Interviewer: The target is the KEOPS complex Cgi121-like subunit from Methanosarcinaceae: MNVMILTGITYIKKVSEFLNQLNQIASCNNVLVQAMNADKIAGQEHIMFAIEKALSSIEKGSNLANDPGIEIMRYASGKRQIDEAFSMGVRKGENMLALVVMGDENDVRESVTELKEIITEKPLLKCSSSKINILMAQFNITEEEIDAVGKEKIPDLVIERVALVDYLK

The starting minibinder is: DAALKLYQNQVSYFILLFLYQVKEVKERRGGKKLTAADQAEVDGLEAELKEDLKEAKKNYEKAEAAEKAAQ

Modelled complex:
């Protein structure tokens, strides 16, 4: 199982048309493709850990979402409930996206090449200063936590929230 | 049936996205009455959902007919 993450921007006129494009690439290449709001991503390790948690949940039969991509998005969102995972969903209009692509190595590479024709690739994965307030709101990170550990530790705090998803009520 | 599974997943996605977006509009008001602009935004989201569901159903029926013809 190979994983690639493509980040970039795109304008979505209709969400259904965009999702159909992703589904066609996924089906033709036999890969999983999941789009998430990159403004709420705190680095590569954040996504990789969410994938690990989702795959483990599915293997154990404890997954809440039947769609593996939605299960990944659920953990990445730091929320237990499936409906809250859609805080990271795509929207009509301008989107800053992280596209998770999973499958066999060659299939993933072909899929990423095709996806680069749909989105304009930009380096959106890092936890930049512009994301700090958004990440604090999404993951319930307090000013007191930031004062204690520093802003540079926000990715670690996000990953801690992902680790705790299964313990939320 | 691959076509049915895809259709069910798309329907679930569109409904959950719609519900979350409506929730965001309501939370922006903090429990207060929606403005006319807020209600227009919700109406637009509902219209998009209806079009997305209609499209998903058409694509499912087309895919199912193609599978049946190939048997």

Designer: Every structure and outcome here comes from computational prediction rather than measurement.

Interviewer: Does A2R weaken or strengthen the binder's grip?

Designer: Neither, the predicted grip is essentially unchanged. Neither alanine nor arginine keeps a contact with the target from this spot at the start of helix 1. The starting design remains the reference, our best so far.

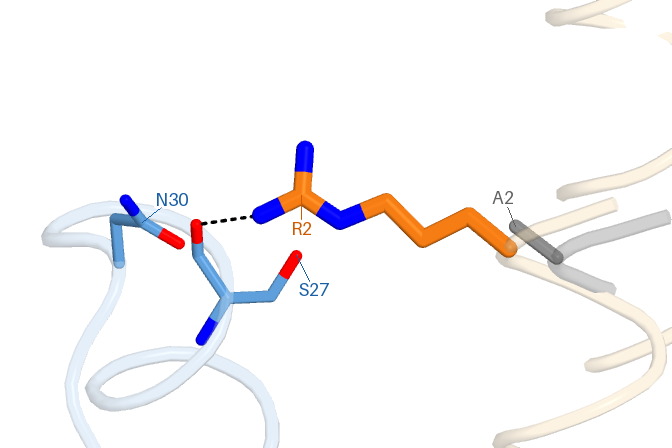
A2R near target Ser27 and Asn30, with the old side chain gray, the new one orange and target residues blue. Each close-up shows one of several predicted models, with close polar atoms joined by dashes; the description keeps to bonds found in a majority of the models.

Interviewer: Does Q21G/E48R leave binding unchanged?

Designer: No, predicted binding drops sharply. In the reference, Gln21 on helix 1 rests against target Arg91, and Glu48 on helix 2 forms a salt bridge with target Lys92. The variant cannot be placed reliably. Lost packing, or a positive charge facing that lysine, could be responsible.

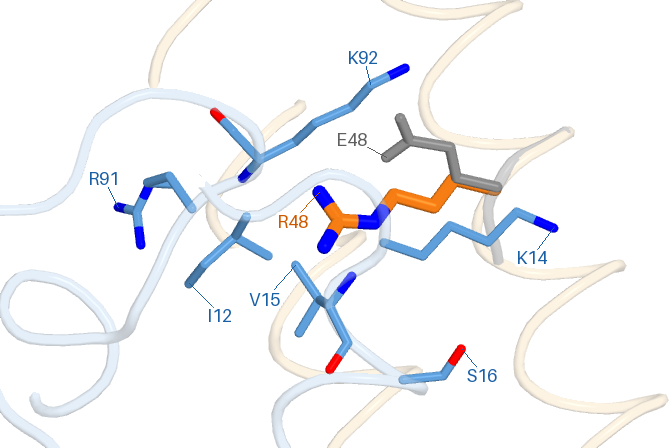
E48R laid onto the earlier pose, near target Lys14, Arg91 and Lys92.

Interviewer: How would binding shift with A2R/E55D?

Designer: It would probably strengthen, making this the new reference. Glu55 on helix 2 has no lasting contact, whereas the shorter Asp55 forms a salt bridge with target Lys14 and a hydrogen bond to target Ser16. Arg2 still has no partner and is neutral alone, so E55D is the likely cause.

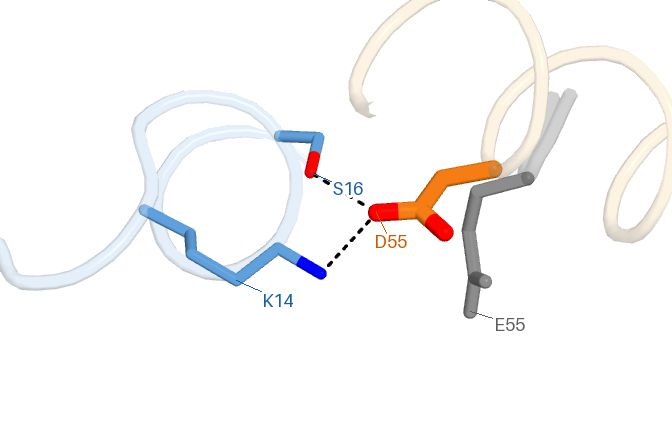
E55D with target Lys14 and Ser16.

Interviewer: Is binding preserved, improved or reduced following L6G?

Designer: Reduced, in the prediction. Leu6 on helix 1 lies against target Asn23, and glycine, having no side chain, gives that up. The contact appears to help in this reference.

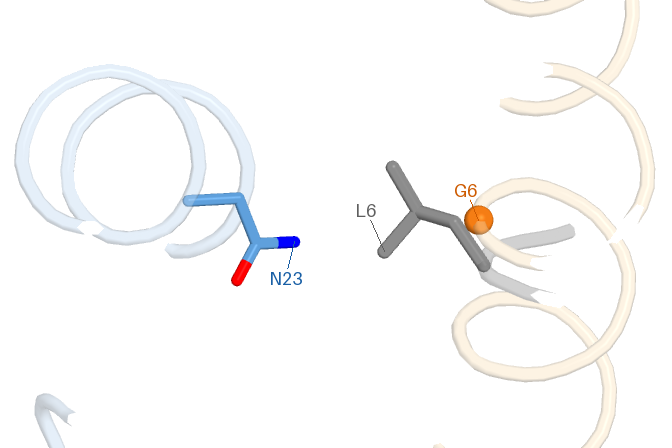
L6G beside target Asn23.

Interviewer: If L17V/K23H were built, would it beat the reference?

Designer: Probably not; it would fall far short. On helix 1, Leu17 nestles against target Val15 and Phe86, while Lys23 pairs with target Glu84. No dependable arrangement emerges for the variant. Valine has less reach and histidine is mostly uncharged, so either might contribute.

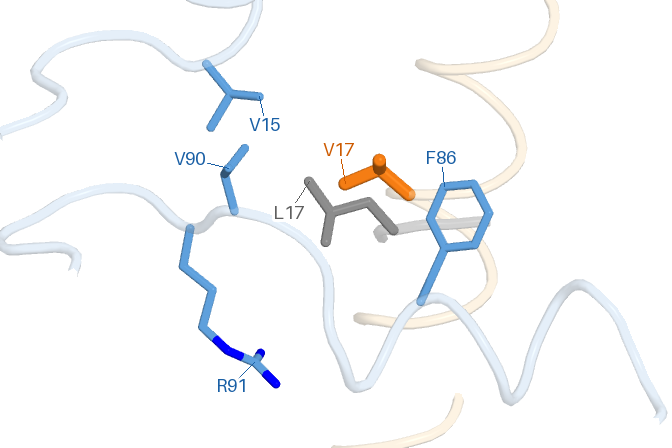
L17V among target Val15, Phe86, Val90 and Arg91.

Interviewer: Does D52K loosen or tighten the grip?

Designer: It loosens the predicted grip greatly. Asp52 on helix 2 fits against target Ser16, hydrogen bonding to both its backbone and side chain. With lysine, the binder's placement becomes uncertain. I infer that this site suits a short hydrogen bond acceptor, and lysine is a long donor.

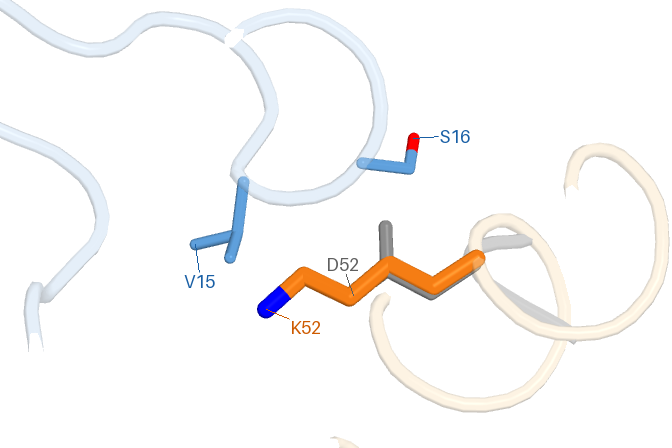
D52K laid onto the earlier pose, beside target Val15 and Ser16.

Interviewer: Does binding stay the same with L17W/D52K?

Designer: No, computed binding falls steeply. There is no trustworthy pose to show what becomes of the contacts with target Val15, Ser16 and Phe86. D52K alone already causes a large loss, so we learn little about the bulky tryptophan.

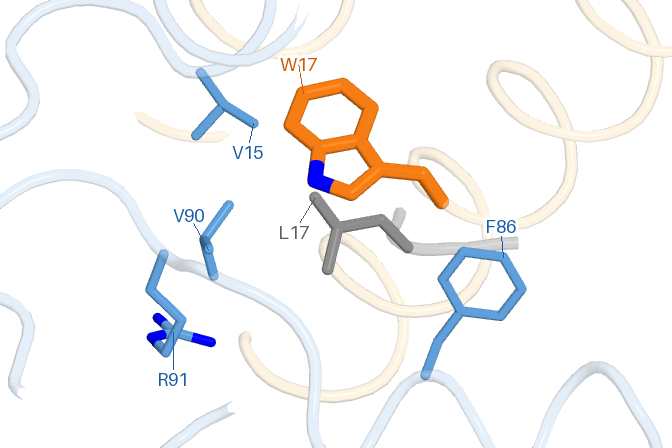
L17W among target Val15, Phe86, Val90 and Arg91.

Interviewer: How would binding respond to L6D/E24N?

Designer: It would likely weaken greatly. Leu6 normally meets target Asn23, and Glu24, farther along helix 1, forms a salt bridge with target Arg91. The variant finds no convincing placement. Neutral asparagine cannot keep that charge pair, but the aspartate may also hurt.

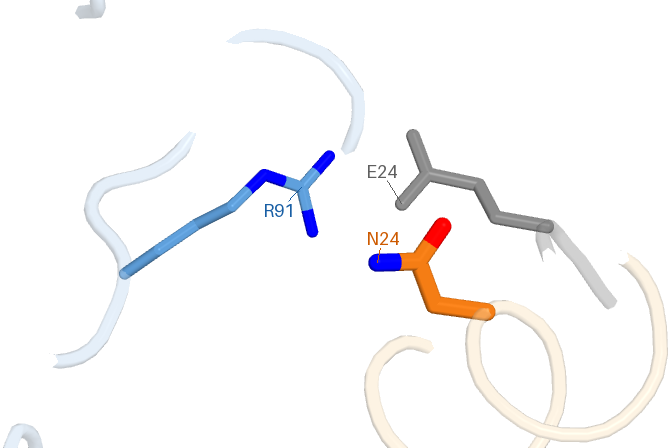
E24N beside target Arg91.

Interviewer: Does L6E/L16D preserve, improve or reduce binding?

Designer: It reduces predicted binding severely. Leu6 contacts target Asn23, and Leu16 on the same helix leans on target Asp83 and Phe86. The variant's pose is unresolved, but both positions trade nonpolar surface for charge, and Asp16 might repel target Asp83.

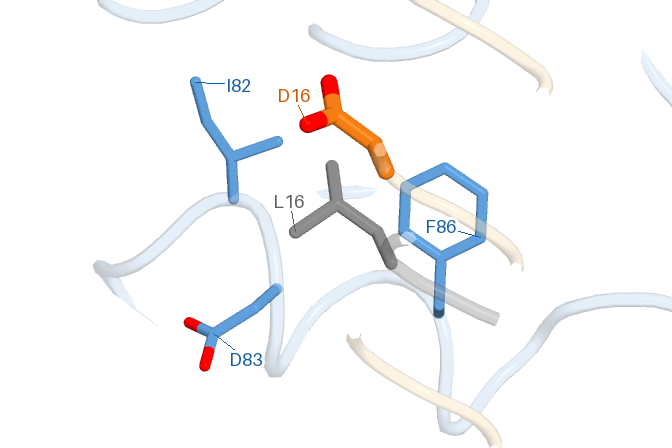
L16D near target Ile82, Asp83 and Phe86.

Interviewer: Would an L16M/L17D design outperform the reference?

Designer: Probably not; it would fall short. Met16 keeps leucine's contacts and adds target Ile82. Asp17 still meets target Phe86, but leaves target Val15 and pairs with target Arg91, which loses its bridge to binder Glu24. Binder Asp52 also loses its bond to the target backbone. These losses may outweigh the gains, which include binder Tyr20 and Lys23 reaching target Asp83.

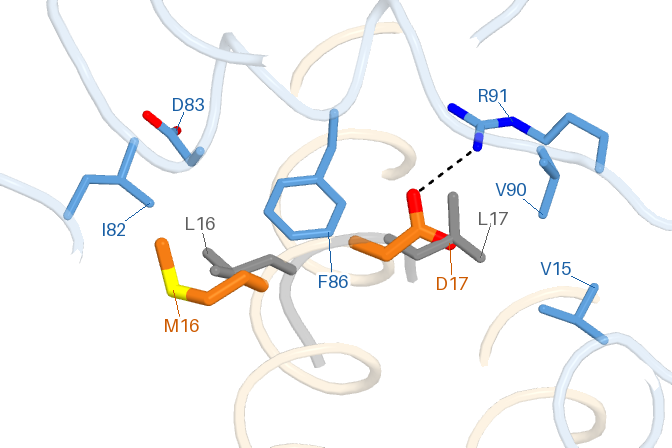
L16M/L17D with target Val15, Ile82, Asp83, Phe86 and Arg91.

Interviewer: Can you tell me whether F14I weakens or strengthens the grip?

Designer: It strengthens the predicted grip greatly, and joins the reference. Phe14 on helix 1 touches target Val15, Ser16 and Leu19, while Ile14 keeps only Ser16. Elsewhere, binder Gln10 reaches target Leu19, Tyr13 reaches target Val90, and Asp52 bonds to the backbone of target Val15, though Leu17 leaves target Phe86. The smaller side chain may let its neighbors settle more closely.

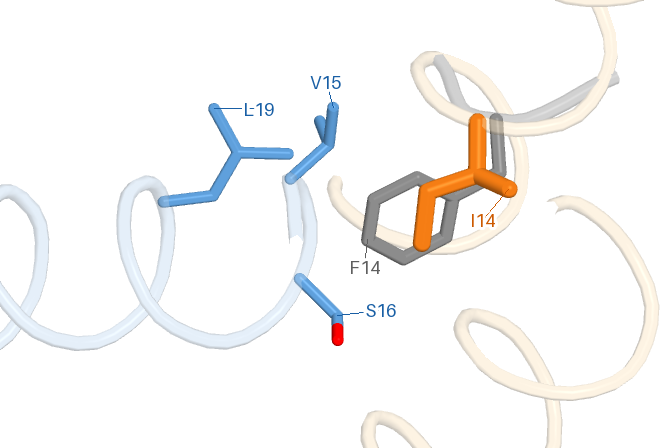
F14I with target Val15, Ser16 and Leu19.

Interviewer: Does D52N/A56V leave binding unchanged?

Designer: No, modelled binding goes up, and both replacements are kept. Asn52 retains the bonds to target Ser16, though not to Val15, so a charge seems unnecessary. Position 56 on helix 2 only grazes that serine either way. Binder Ile14 shifts from target Ser16 to Val15 and Leu19, while binder Gln10 leaves that leucine. These contacts do not clearly explain the gain.

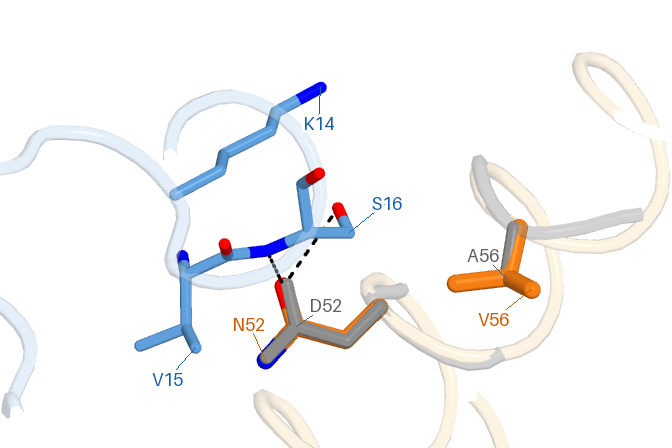
D52N/A56V near target Lys14, Val15 and Ser16.

Interviewer: How would binding shift if the binder took on Y13E/K23R?

Designer: It would likely weaken sharply. Tyr13 on helix 1 sits among target Leu19, Ile70, Phe86 and Val90, and hydrogen bonds to that valine's backbone. Glu13 keeps only Leu19 and Phe86. Arg23 preserves the bridge to target Glu84, so I suspect the exchange of a ring for a charge in a nonpolar patch, though neither replacement is isolated.

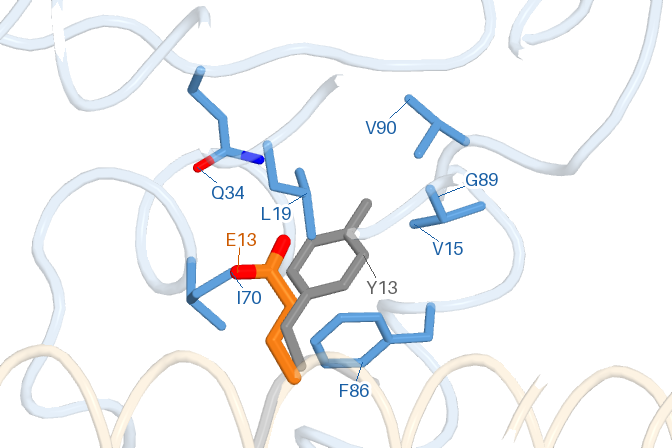
Y13E among target Leu19, Ile70, Phe86 and Val90.

Interviewer: On the current reference, is binding preserved, improved or reduced by L6G?

Designer: Preserved, the prediction says, and the reference stays as it is. Leucine's packing against target Asn23 dwindles to a faint touch, while binder Gln10 regains target Leu19. That may compensate, which would explain why the same replacement is costly in the earlier setting.

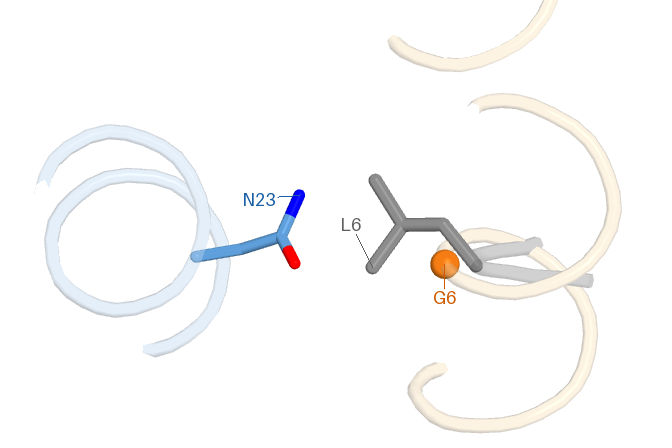
L6G next to target Asn23.

Interviewer: If Y20A/K23N/E24Y/E48Q were built, would it beat the reference?

Designer: Probably not; it would trail far behind. Tyr20 on helix 1 spans target Glu84, Phe86 and Ser87, whereas alanine reaches only Phe86. Asn23 and Tyr24 lose the bridges to target Glu84 and Arg91. Gln48 still rests against target Lys92, so the damage plausibly comes from helix 1.

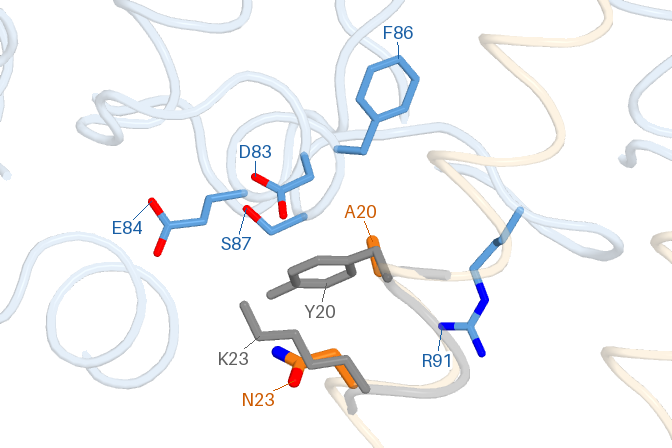
Y20A/K23N with target Asp83, Glu84, Phe86 and Ser87.

Interviewer: Does A3L/L6G/Q10A/S12V weaken or strengthen the grip?

Designer: It strengthens the computed grip, and all four helix 1 replacements are kept. Unlike Ala3, Leu3 lies against target Asn23 and Ser27, and its backbone hydrogen bonds to that asparagine, which Gly6 only brushes. Ala10 settles against target Leu19, which glutamine merely skims, and position 12 stays unengaged. Binder Arg2 and Tyr7 gain hydrogen bonds to target Asn30 and Asn20, while packing against target Val15, Asp83 and Lys92 lessens. The start of the helix seems better seated, but no single replacement can take the credit.

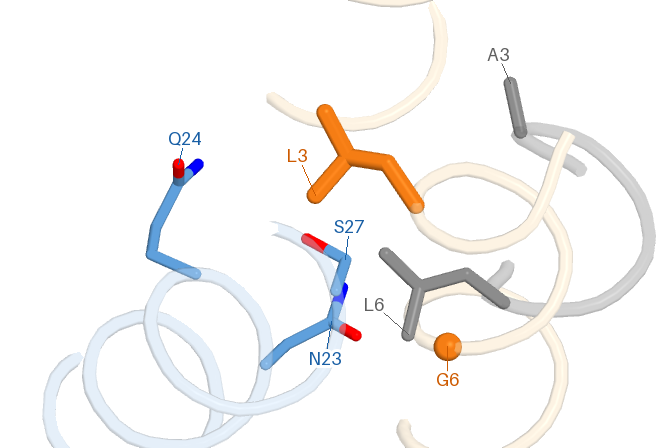
A3L/L6G near target Asn23, Gln24 and Ser27, with the old binder laid onto the new pose.

Interviewer: Is binding unchanged by L16P/D55N?

Designer: No, predicted binding goes far down. Pro16 still touches target Phe86, but proline tends to disrupt helices. Asn55 keeps the hydrogen bond to target Ser16 and loses the salt bridge to target Lys14. Binder Arg2 and Leu3 also lose their bonds to target Asn30 and Asn23. Either replacement could contribute.

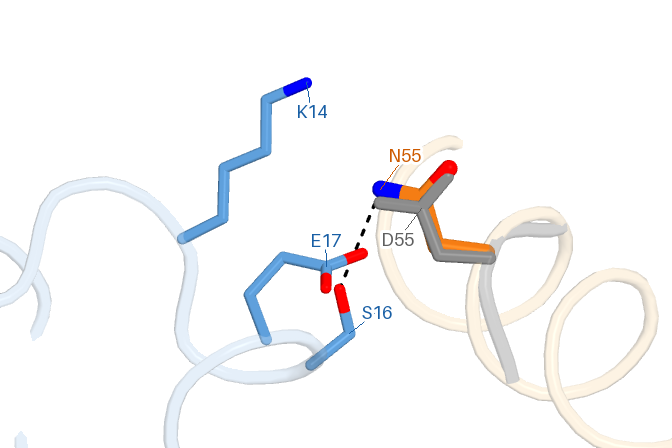
D55N with target Lys14, Ser16 and Glu17.

Interviewer: Which design is best overall?

Designer: The one carrying A2R/A3L/L6G/Q10A/S12V/F14I/D52N/E55D/A56V, which has a confidently modelled interface and is predicted to bind far better than the start: DRLLKGYQNAVVYIILLFLYQVKEVKERRGGKKLTAADQAEVDGLEAELKENLKDVKKNYEKAEAAEKAAQ

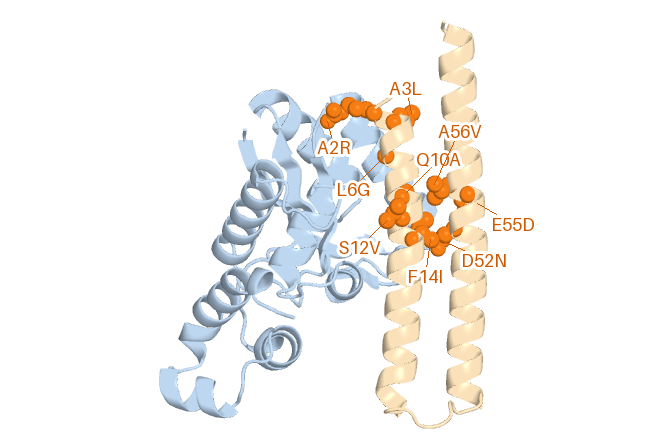
The final complex, with the target pale blue, the binder pale orange and side chains that differ from the start as orange spheres.

Interviewer: What does this target want from a binder?

Designer: The predictions favor a nonpolar face on helix 1 covering target Val15, Leu19, Ile70, Phe86 and Val90. That means tyrosines at 13 and 20, leucines at 16 and 17, and isoleucine rather than phenylalanine at 14. Beside that patch, binder Lys23 pairs with target Asp83 and Glu84, and binder Glu24 with target Arg91. At the start of the helix, Leu3 with small residues at 6 and 10 is favored as a group. On helix 2, the predictions prefer a short hydrogen bonding side chain at 52 for target Ser16, and aspartate at 55 for target Lys14.

They disfavor lysine at 52. They also disfavor designs that put acids on the nonpolar face, place proline within helix 1 or strip away the flanking salt bridges, although those lessons rest on combined replacements.